Student: Which surface of the target, an ASCH domain-containing protein from Bifidobacterium animalis, does this 94-residue minibinder cover?

The target sequence is MLSHMMVTAKLRPELWELIATGVKRWELRYGEYVCTPDVFQFIHPDTRMILGYARIVDEVRLVDWTPGLLAQLGTVDVELVEALFKDRRMPVHAYHVIPVEVGELLDGFARRVGDDMALNRELLRGDGKVV

The binder starts as QFYNDNRSLFIMYVIRRMEQLIENLKKFGDEELAKEVEKVYKEYKETSDKYHKVFFENDFDEDNPEVEKLINKLDKLFDEYLALKYKYKEKVKQ

Predicted starting complex, target first:
């Protein structure tokens, strides 16, 4: 029911700032989810502190990509792309991200779950899986 | 590289609901019950911060025994919150 609402991912704080200001519109990742999640919770790669949240509104699977394409699409220096995306045979997923405040997310969550206490407790005990 | 984290949403939701209950109790005038909720709220927040730190630093290892202990504590504090919320609901019915 709620298995794919939010995923937590590491992100460099300078890239979070570009998302937060609307300059960076696409986040790039290797791998595939079973289903596209609704929201990223971004955490600092070293401190693990929460940087912020972004809603995922679209997903594009890129094959035969180049570092230049990724750098342009993801608003990332090409040198960083080359350091992060070393295997050109692997598809890259581009997620269209829009920054969102946590209060807005919680309002949406409350509307979906309501006061169902059994469901709420199940979420606390439920397994988070690597997607 | 990604972790499905609906638990984090639940924890943040519970924290928000505790804050609301404290505010409602202060407006209702029941300072003693408000203090009881504040005690649970502070412990829940502290436990949540520790859970997230341990969980994230250990790369989302669900089998980490400290993570399980922290989840159990959050569950017990949630039960305490529910009991206090029920007391408030009973008082406002009067």
């Amino acid at each position: 029911m709620l298995s794919h609402m939010m995923v937590t991912a590491k992100l460099r704080p300078e890239l979070w700032e570009l998302i937060a200001t609307g300059v960076k519109r696409w986040e790039l990742r290797y791998g595939e989810y079973v289903c596209t999640p609704d929201v990223f919770q971004f955490i600092h790669p070293d401190t693990r502190m929460i940087l912020g949240y972004a809603r995922i509104v679209d997903e594009v699977r890129l094959v035969d990509w180049t570092p230049g394409l990724l750098a342009q699409l993801g608003t990332v220096d090409v040198e960083l792309v080359e350091a992060l995306f070393k295997d050109r045979r692997m598809p890259v997923h581009a997620y269209h991200v829009i920054p969102v405040e946590v209060g807005e997310l919680l309002d949406g969550f409350a509307r979906r779950v309501g006061d169902d206490m059994a469901l709420n407790r199940e979420l606390l005990r439920g397994d988070g899986k690597v997607v | 590289q990604f972790y499905n984290d609906n638990r984090s949403l639940f924890i943040m939701y519970v924290i928000r609901r505790m804050e609301q209950l404290i505010e409602n109790l202060k407006k209702f005038g029941d300072e003693e019950l408000a203090k009881e909720v504040e005690k649970v709220y502070k412990e829940y927040k502290e436990t949540s911060d520790k859970y997230h730190k341990v969980f994230f630093e250990n790369d989302f290892d669900e089998d980490n025994p400290e993570v399980e202990k922290l989840i159990n504590k959050l569950d017990k504090l949630f039960d305490e919150y529910l009991a206090l919320k029920y007391k408030y609901k009973e008082k406002v019915k009067q």

Tutor: The site spans the target's N-terminal segment, nearby strands and loops, and helices near its C-terminus. Every structure and binding outcome here comes from computation rather than measurement. The starting design has no reliable bound pose. It is our first template, meaning the best design so far, on which each variant is built.

Student: What is expected from mutating binder Leu9 to Ile and Asp59 to Trp?

Tutor: Binding is likely impaired relative to the template. Helix 1 gains a beta-branched side chain and a loop trades charge for bulk, but without a reliable pose, contacts cannot explain it.

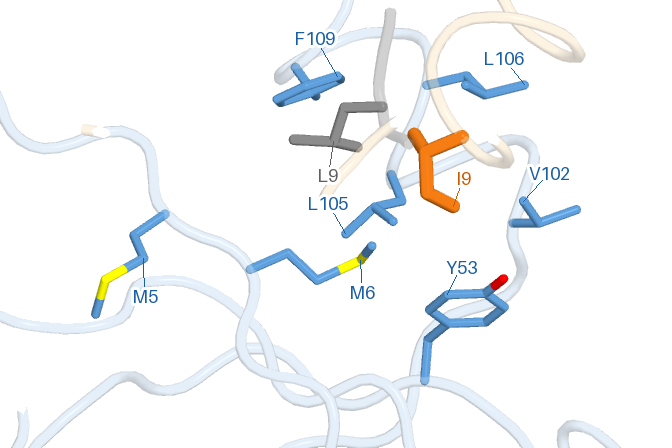
Leu9 to Ile, with the old side chain gray, the new one orange, and target residues including Met6, Leu105 and Phe109 blue. Throughout, dashed lines are the polar contacts of just the one model drawn; the text goes by what most predictions agree on, which may be fewer bonds.

Student: Is Gln1 to Pro with Ile71 to Tyr harmful or helpful?

Tutor: Harmful, by prediction. These sit at the N-terminus and in helix 3. The binder's placement remains uncertain, and so does the cause.

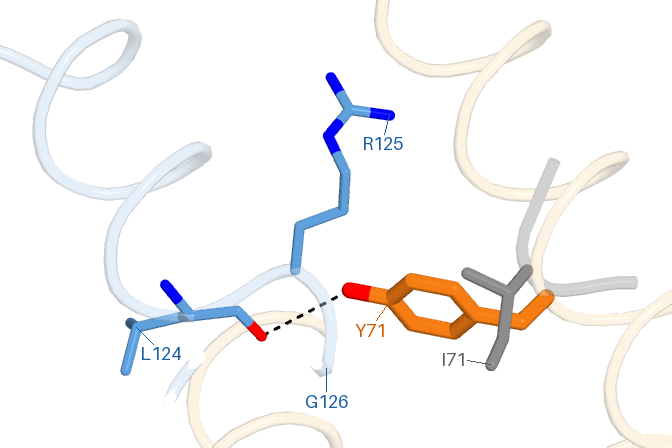
Ile71 to Tyr, with target Leu124, Arg125 and Gly126.

Student: Does Gln1 to Ile with Phe56 to Leu undermine the template?

Tutor: Yes, predicted binding falls. The terminus becomes greasier and helix 2 loses an aromatic ring, again with no trustworthy pose to interpret.

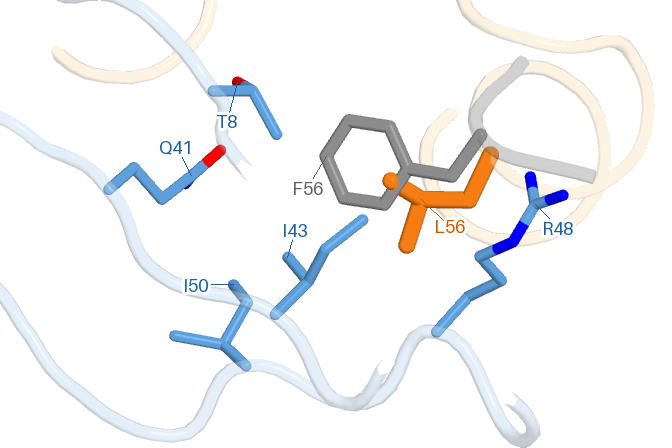
Phe56 to Leu, with target Ile43, Arg48 and Ile50.

Student: Is the variant with Asp5 to Asn and Tyr13 to Phe worse at binding?

Tutor: No, it is predicted to be far better, and a well-defined pose appears. Binder Asn5, in a loop, hydrogen bonds backbone to backbone with target Met6, and also bonds to target Thr8 and Gln41. In helix 1, Phe13 rests against target Leu106, Phe109, Ala110 and Met117.

An amide can donate hydrogen bonds where a carboxylate cannot, and a ring without a hydroxyl plausibly suits that nonpolar patch. Neither mutation is isolated, and both enter the template.

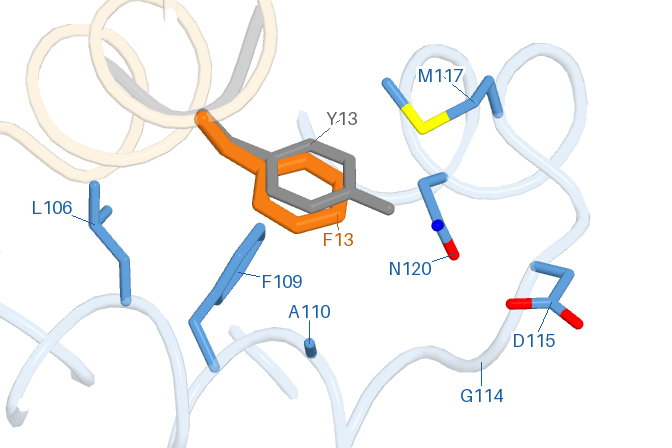
Tyr13 to Phe, with target Leu106, Phe109, Ala110 and Met117.

Student: What is the forecast for Leu9 to Glu with Glu57 to Gln?

Tutor: Binding is likely much impaired, and the pose becomes unreliable. Binder Leu9 lies against target Leu105 and Phe109, whereas Glu57 in helix 2 only grazes target Arg48. Putting a charge into the hydrophobic patch is the likelier problem.

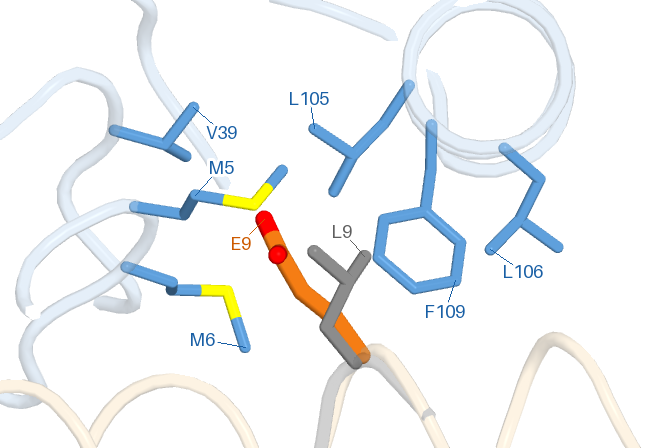
Leu9 to Glu, overlaid on the template's pose, with target Met6, Leu105 and Phe109.

Student: Does Phe2 to Ile with Arg7 to Ser help or harm the complex?

Tutor: It harms predicted binding. Binder Phe2, in the opening loop, contacts target Val7, Ala9, Arg29, Tyr33, Phe40 and Tyr95. The smaller Ile keeps only Val7, Arg29 and Tyr33. In helix 1, Ser7 lacks the backbone hydrogen bond that Arg7 makes to target Asp127, and binder Phe56 also leaves target Ile43. Any of these losses could matter.

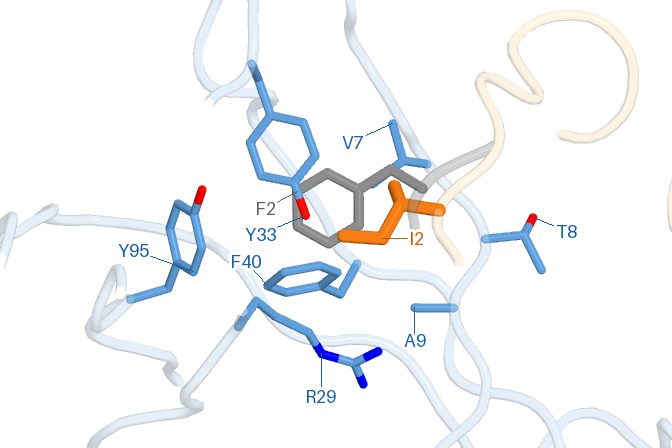
Phe2 to Ile, with target Val7, Arg29, Tyr33 and Phe40.

Student: Do Phe2 to Gln and Phe13 to Tyr undercut what the template does well?

Tutor: Yes, modelled binding is worse. Polar Gln2 retains only target Tyr33. Tyr13 loses target Leu106, although binder Val14 and Arg17 pick up target Met117. The pose survives, so Tyr13 does not by itself prevent one.

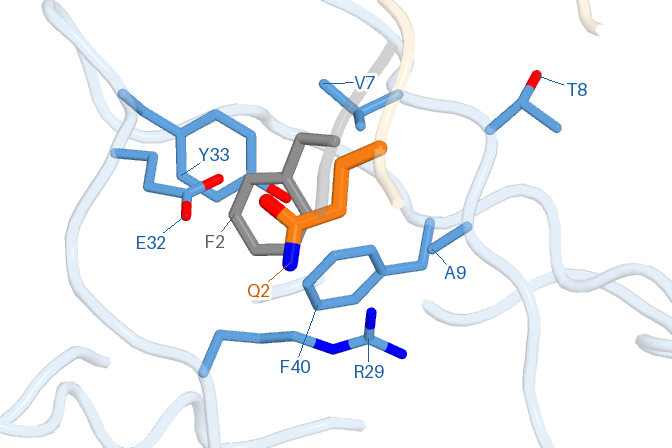
Phe2 to Gln, with target Val7, Tyr33 and Phe40.

Student: Is binding worse with Phe2 to Met and His52 to Glu?

Tutor: No, it is predicted to be better, and both join the template. Met2 contacts target Val7, Arg29 and Phe40. Glu52 in helix 2 brushes target Ile50, where His had no steady partner. Binder Arg17 gains target Met117, while binder Ser8 loses its hydrogen bond to target Gln41.

Flexible Met reaches target Phe40, which Ile and Gln miss. But Phe reaches it too, so the contacts do not clearly explain the gain.

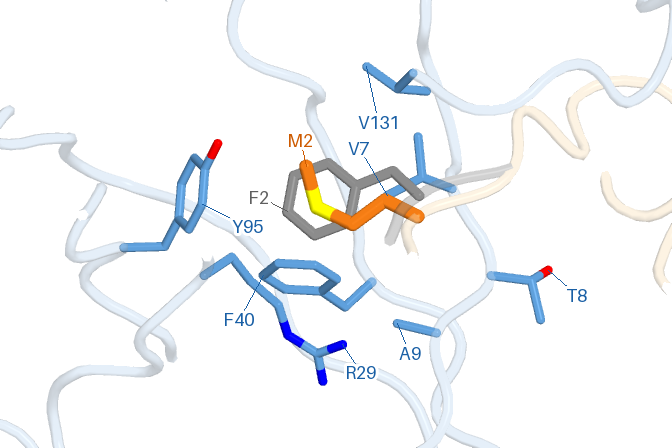
Phe2 to Met, with target Val7, Arg29 and Phe40.

Student: How should Phe10 to Arg with Phe56 to Tyr compare?

Tutor: Expect far poorer binding, with no dependable pose. Binder Phe10 in helix 1 nestles among target Met117, Asn120, Arg121 and Leu124, and Phe56 meets target Arg48 and Ile50. Arg10 may spoil the packing and repel target Arg121, though the new hydroxyl at 56 could contribute.

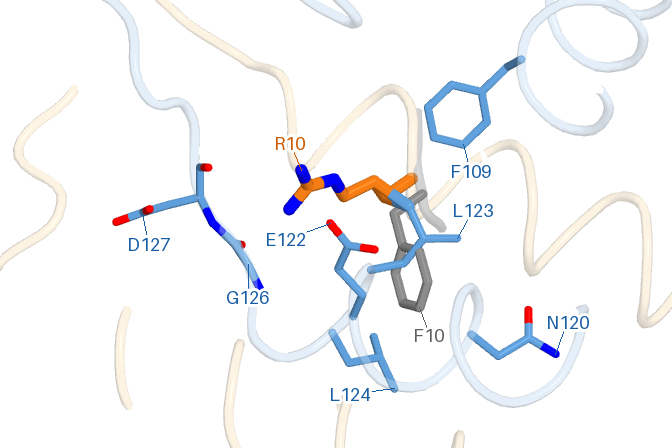
Phe10 to Arg, with target Phe109, Asn120 and Leu124.

Student: Are Asn5 to Tyr and Asn6 to Phe helpful or harmful together?

Tutor: Very harmful in the prediction, which no longer settles on a pose. In the template, Asn5 bonds to target Met6, Thr8 and Gln41, while Asn6 in helix 1 bonds to the backbone of target Ser3, Met5 and Met6. Bulky rings probably cannot reproduce this network of small amides.

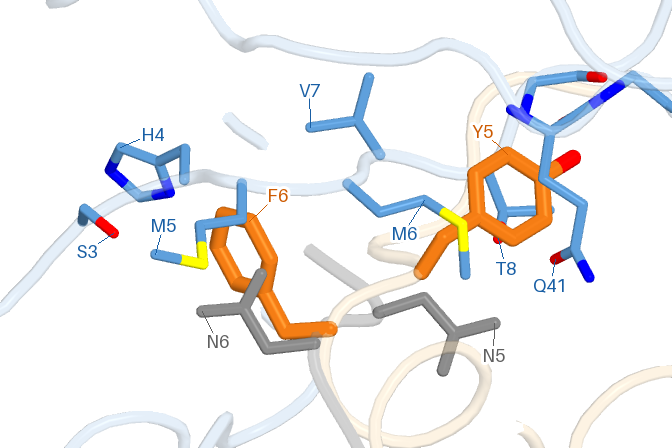
Asn5 to Tyr and Asn6 to Phe, overlaid on the template's pose, with target Ser3, Met5, Met6, Thr8 and Gln41.

Student: Does Leu9 to Ile with Glu52 to Asp undermine the template?

Tutor: Yes, computed binding drops sharply. Leu9 fits against target Met5, Met6, Leu105 and Phe109, but Ile only skims that patch. Binder Asn6 also loses its hydrogen bonds to target Ser3 and Met5 and its contact with Leu124. Asp52 grazes target Ile50 just as Glu does, so the altered branching at 9 is the likelier cause.

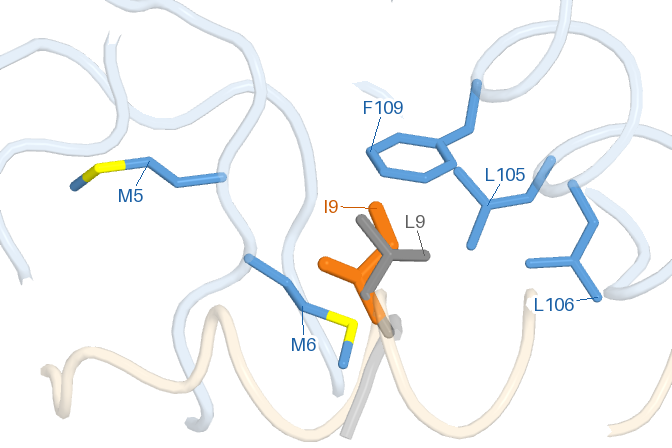
Leu9 to Ile, with target Met5, Met6, Leu105 and Phe109.

Student: Is the variant with Phe13 to Ser and Asp59 to Trp a worse binder?

Tutor: Yes, far worse by prediction, and its placement is uncertain. Ser removes the ring covering target Phe109, Ala110 and Met117, and Trp cannot keep Asp59's salt bridge to target Arg48. Either loss might be responsible.

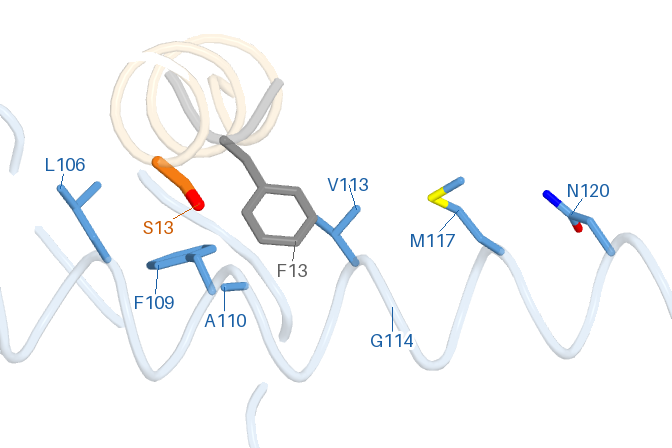
Phe13 to Ser, with target Phe109, Ala110 and Met117.

Student: What is expected of Arg17 to Lys with Lys85 to Glu?

Tutor: Likely improved binding, and both enter the template. Lys17 in helix 1 preserves the salt bridge to target Asp115 and the contact with Met117. In helix 3, Lys85 lightly touches those same residues, while Glu85 has no lasting contact. Binder Arg7 replaces Asn6 against target Leu124. These small shifts leave the gain unexplained.

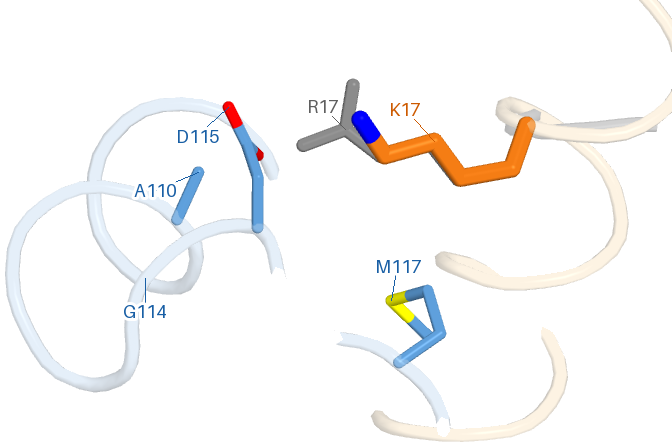
Arg17 to Lys, with target Asp115 and Met117.

Student: Is Glu52 to Gly with Asp59 to Glu harmful or helpful?

Tutor: Harmful to modelled binding. Glu59 keeps the salt bridge to target Arg48, and Gly52 gives up only a glancing touch on target Ile50. Glycine may destabilize helix 2, or the longer acid may fit less well, but the contacts do not decide it.

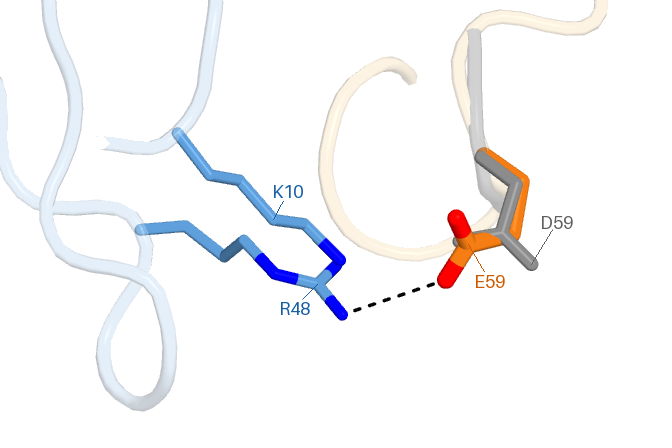
Asp59 to Glu, with target Lys10 and Arg48.

Student: Do Ser8 to Phe and Arg16 to Tyr set the template back?

Tutor: No, predicted binding keeps pace, and the template stays. Both lie in helix 1. Ser8 hardly reaches target Met6, whereas Phe presses on Met6, Gln41 and Ile50. Tyr16 keeps target Leu106, adds Ala110, and swaps the Asp107 salt bridge for a hydrogen bond. Binder Asn5, Arg7 and Leu9 lose some packing, perhaps cancelling the gains.

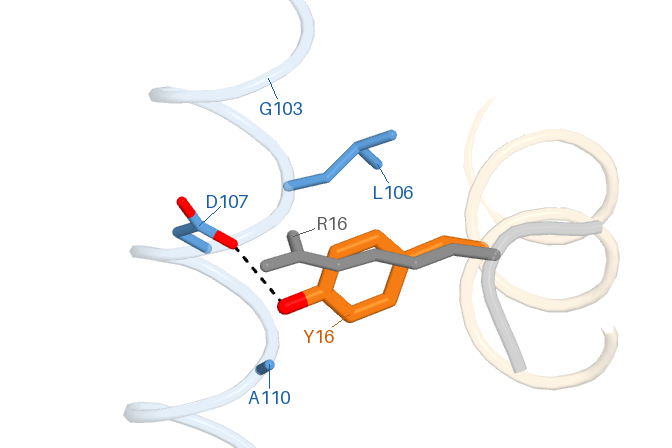
Arg16 to Tyr, with target Leu106, Asp107 and Ala110.

Student: Is binding worse with Gln1 to Glu and Lys76 to Glu?

Tutor: No, it is predicted to be comparable, so neither is kept. Position 1 only skims the target either way, and position 76 in helix 3 has no steady partner. Elsewhere, gains such as binder Phe56 on target Ile50 may offset losses such as binder Asp75's salt bridge to target Arg125.

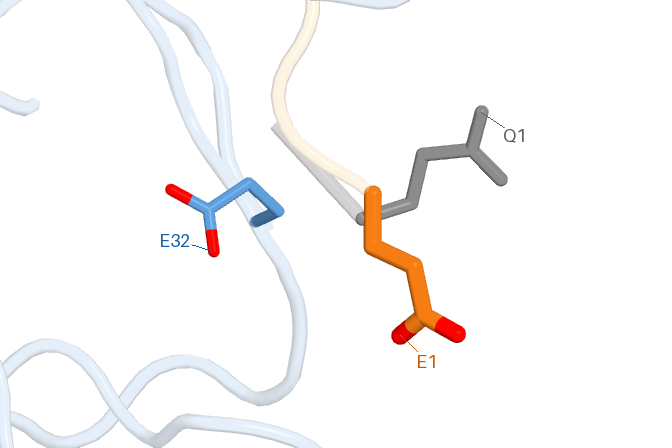
Gln1 to Glu, with target Glu32.

Student: Which design is best overall?

Tutor: The one carrying Phe2 to Met, Asp5 to Asn, Tyr13 to Phe, Arg17 to Lys, His52 to Glu and Lys85 to Glu. It has a confidently modelled interface and is predicted to bind far better than the start.

Its sequence is QMYNNNRSLFIMFVIRKMEQLIENLKKFGDEELAKEVEKVYKEYKETSDKYEKVFFENDFDEDNPEVEKLINKLDKLFDEYLALEYKYKEKVKQ

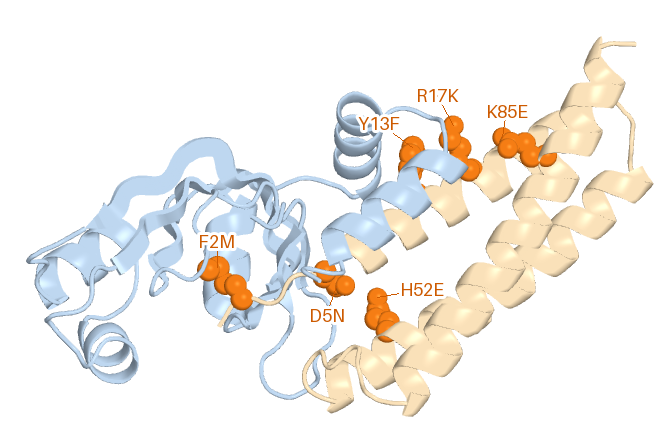
The whole final complex, with the target pale blue, the binder pale orange, and side chains that differ from the start as orange spheres.

Student: What does this target want from a binder?

Tutor: The mutations come in pairs, so individual preferences are inferences. The predictions favor small amides at binder positions 5 and 6, hydrogen bonding to the target's N-terminal segment, and a hydrophobic side chain at 2, such as Met, that reaches target Phe40. Binder Leu9, Phe10 and Phe13 supply a nonpolar face for the target's helices, while Phe56 and Phe60 cover target Ile43.

Around these sit complementary charges: binder Arg16 and Lys17 meet target Asp107 and Asp115, binder Asp59 meets target Arg48, and binder Asp75 and Asp79 meet target Arg121.

The predictions disfavor charged or small polar residues on the nonpolar face, rings in place of the amides, and even Ile for Leu at 9, where shape seems to matter as well as greasiness.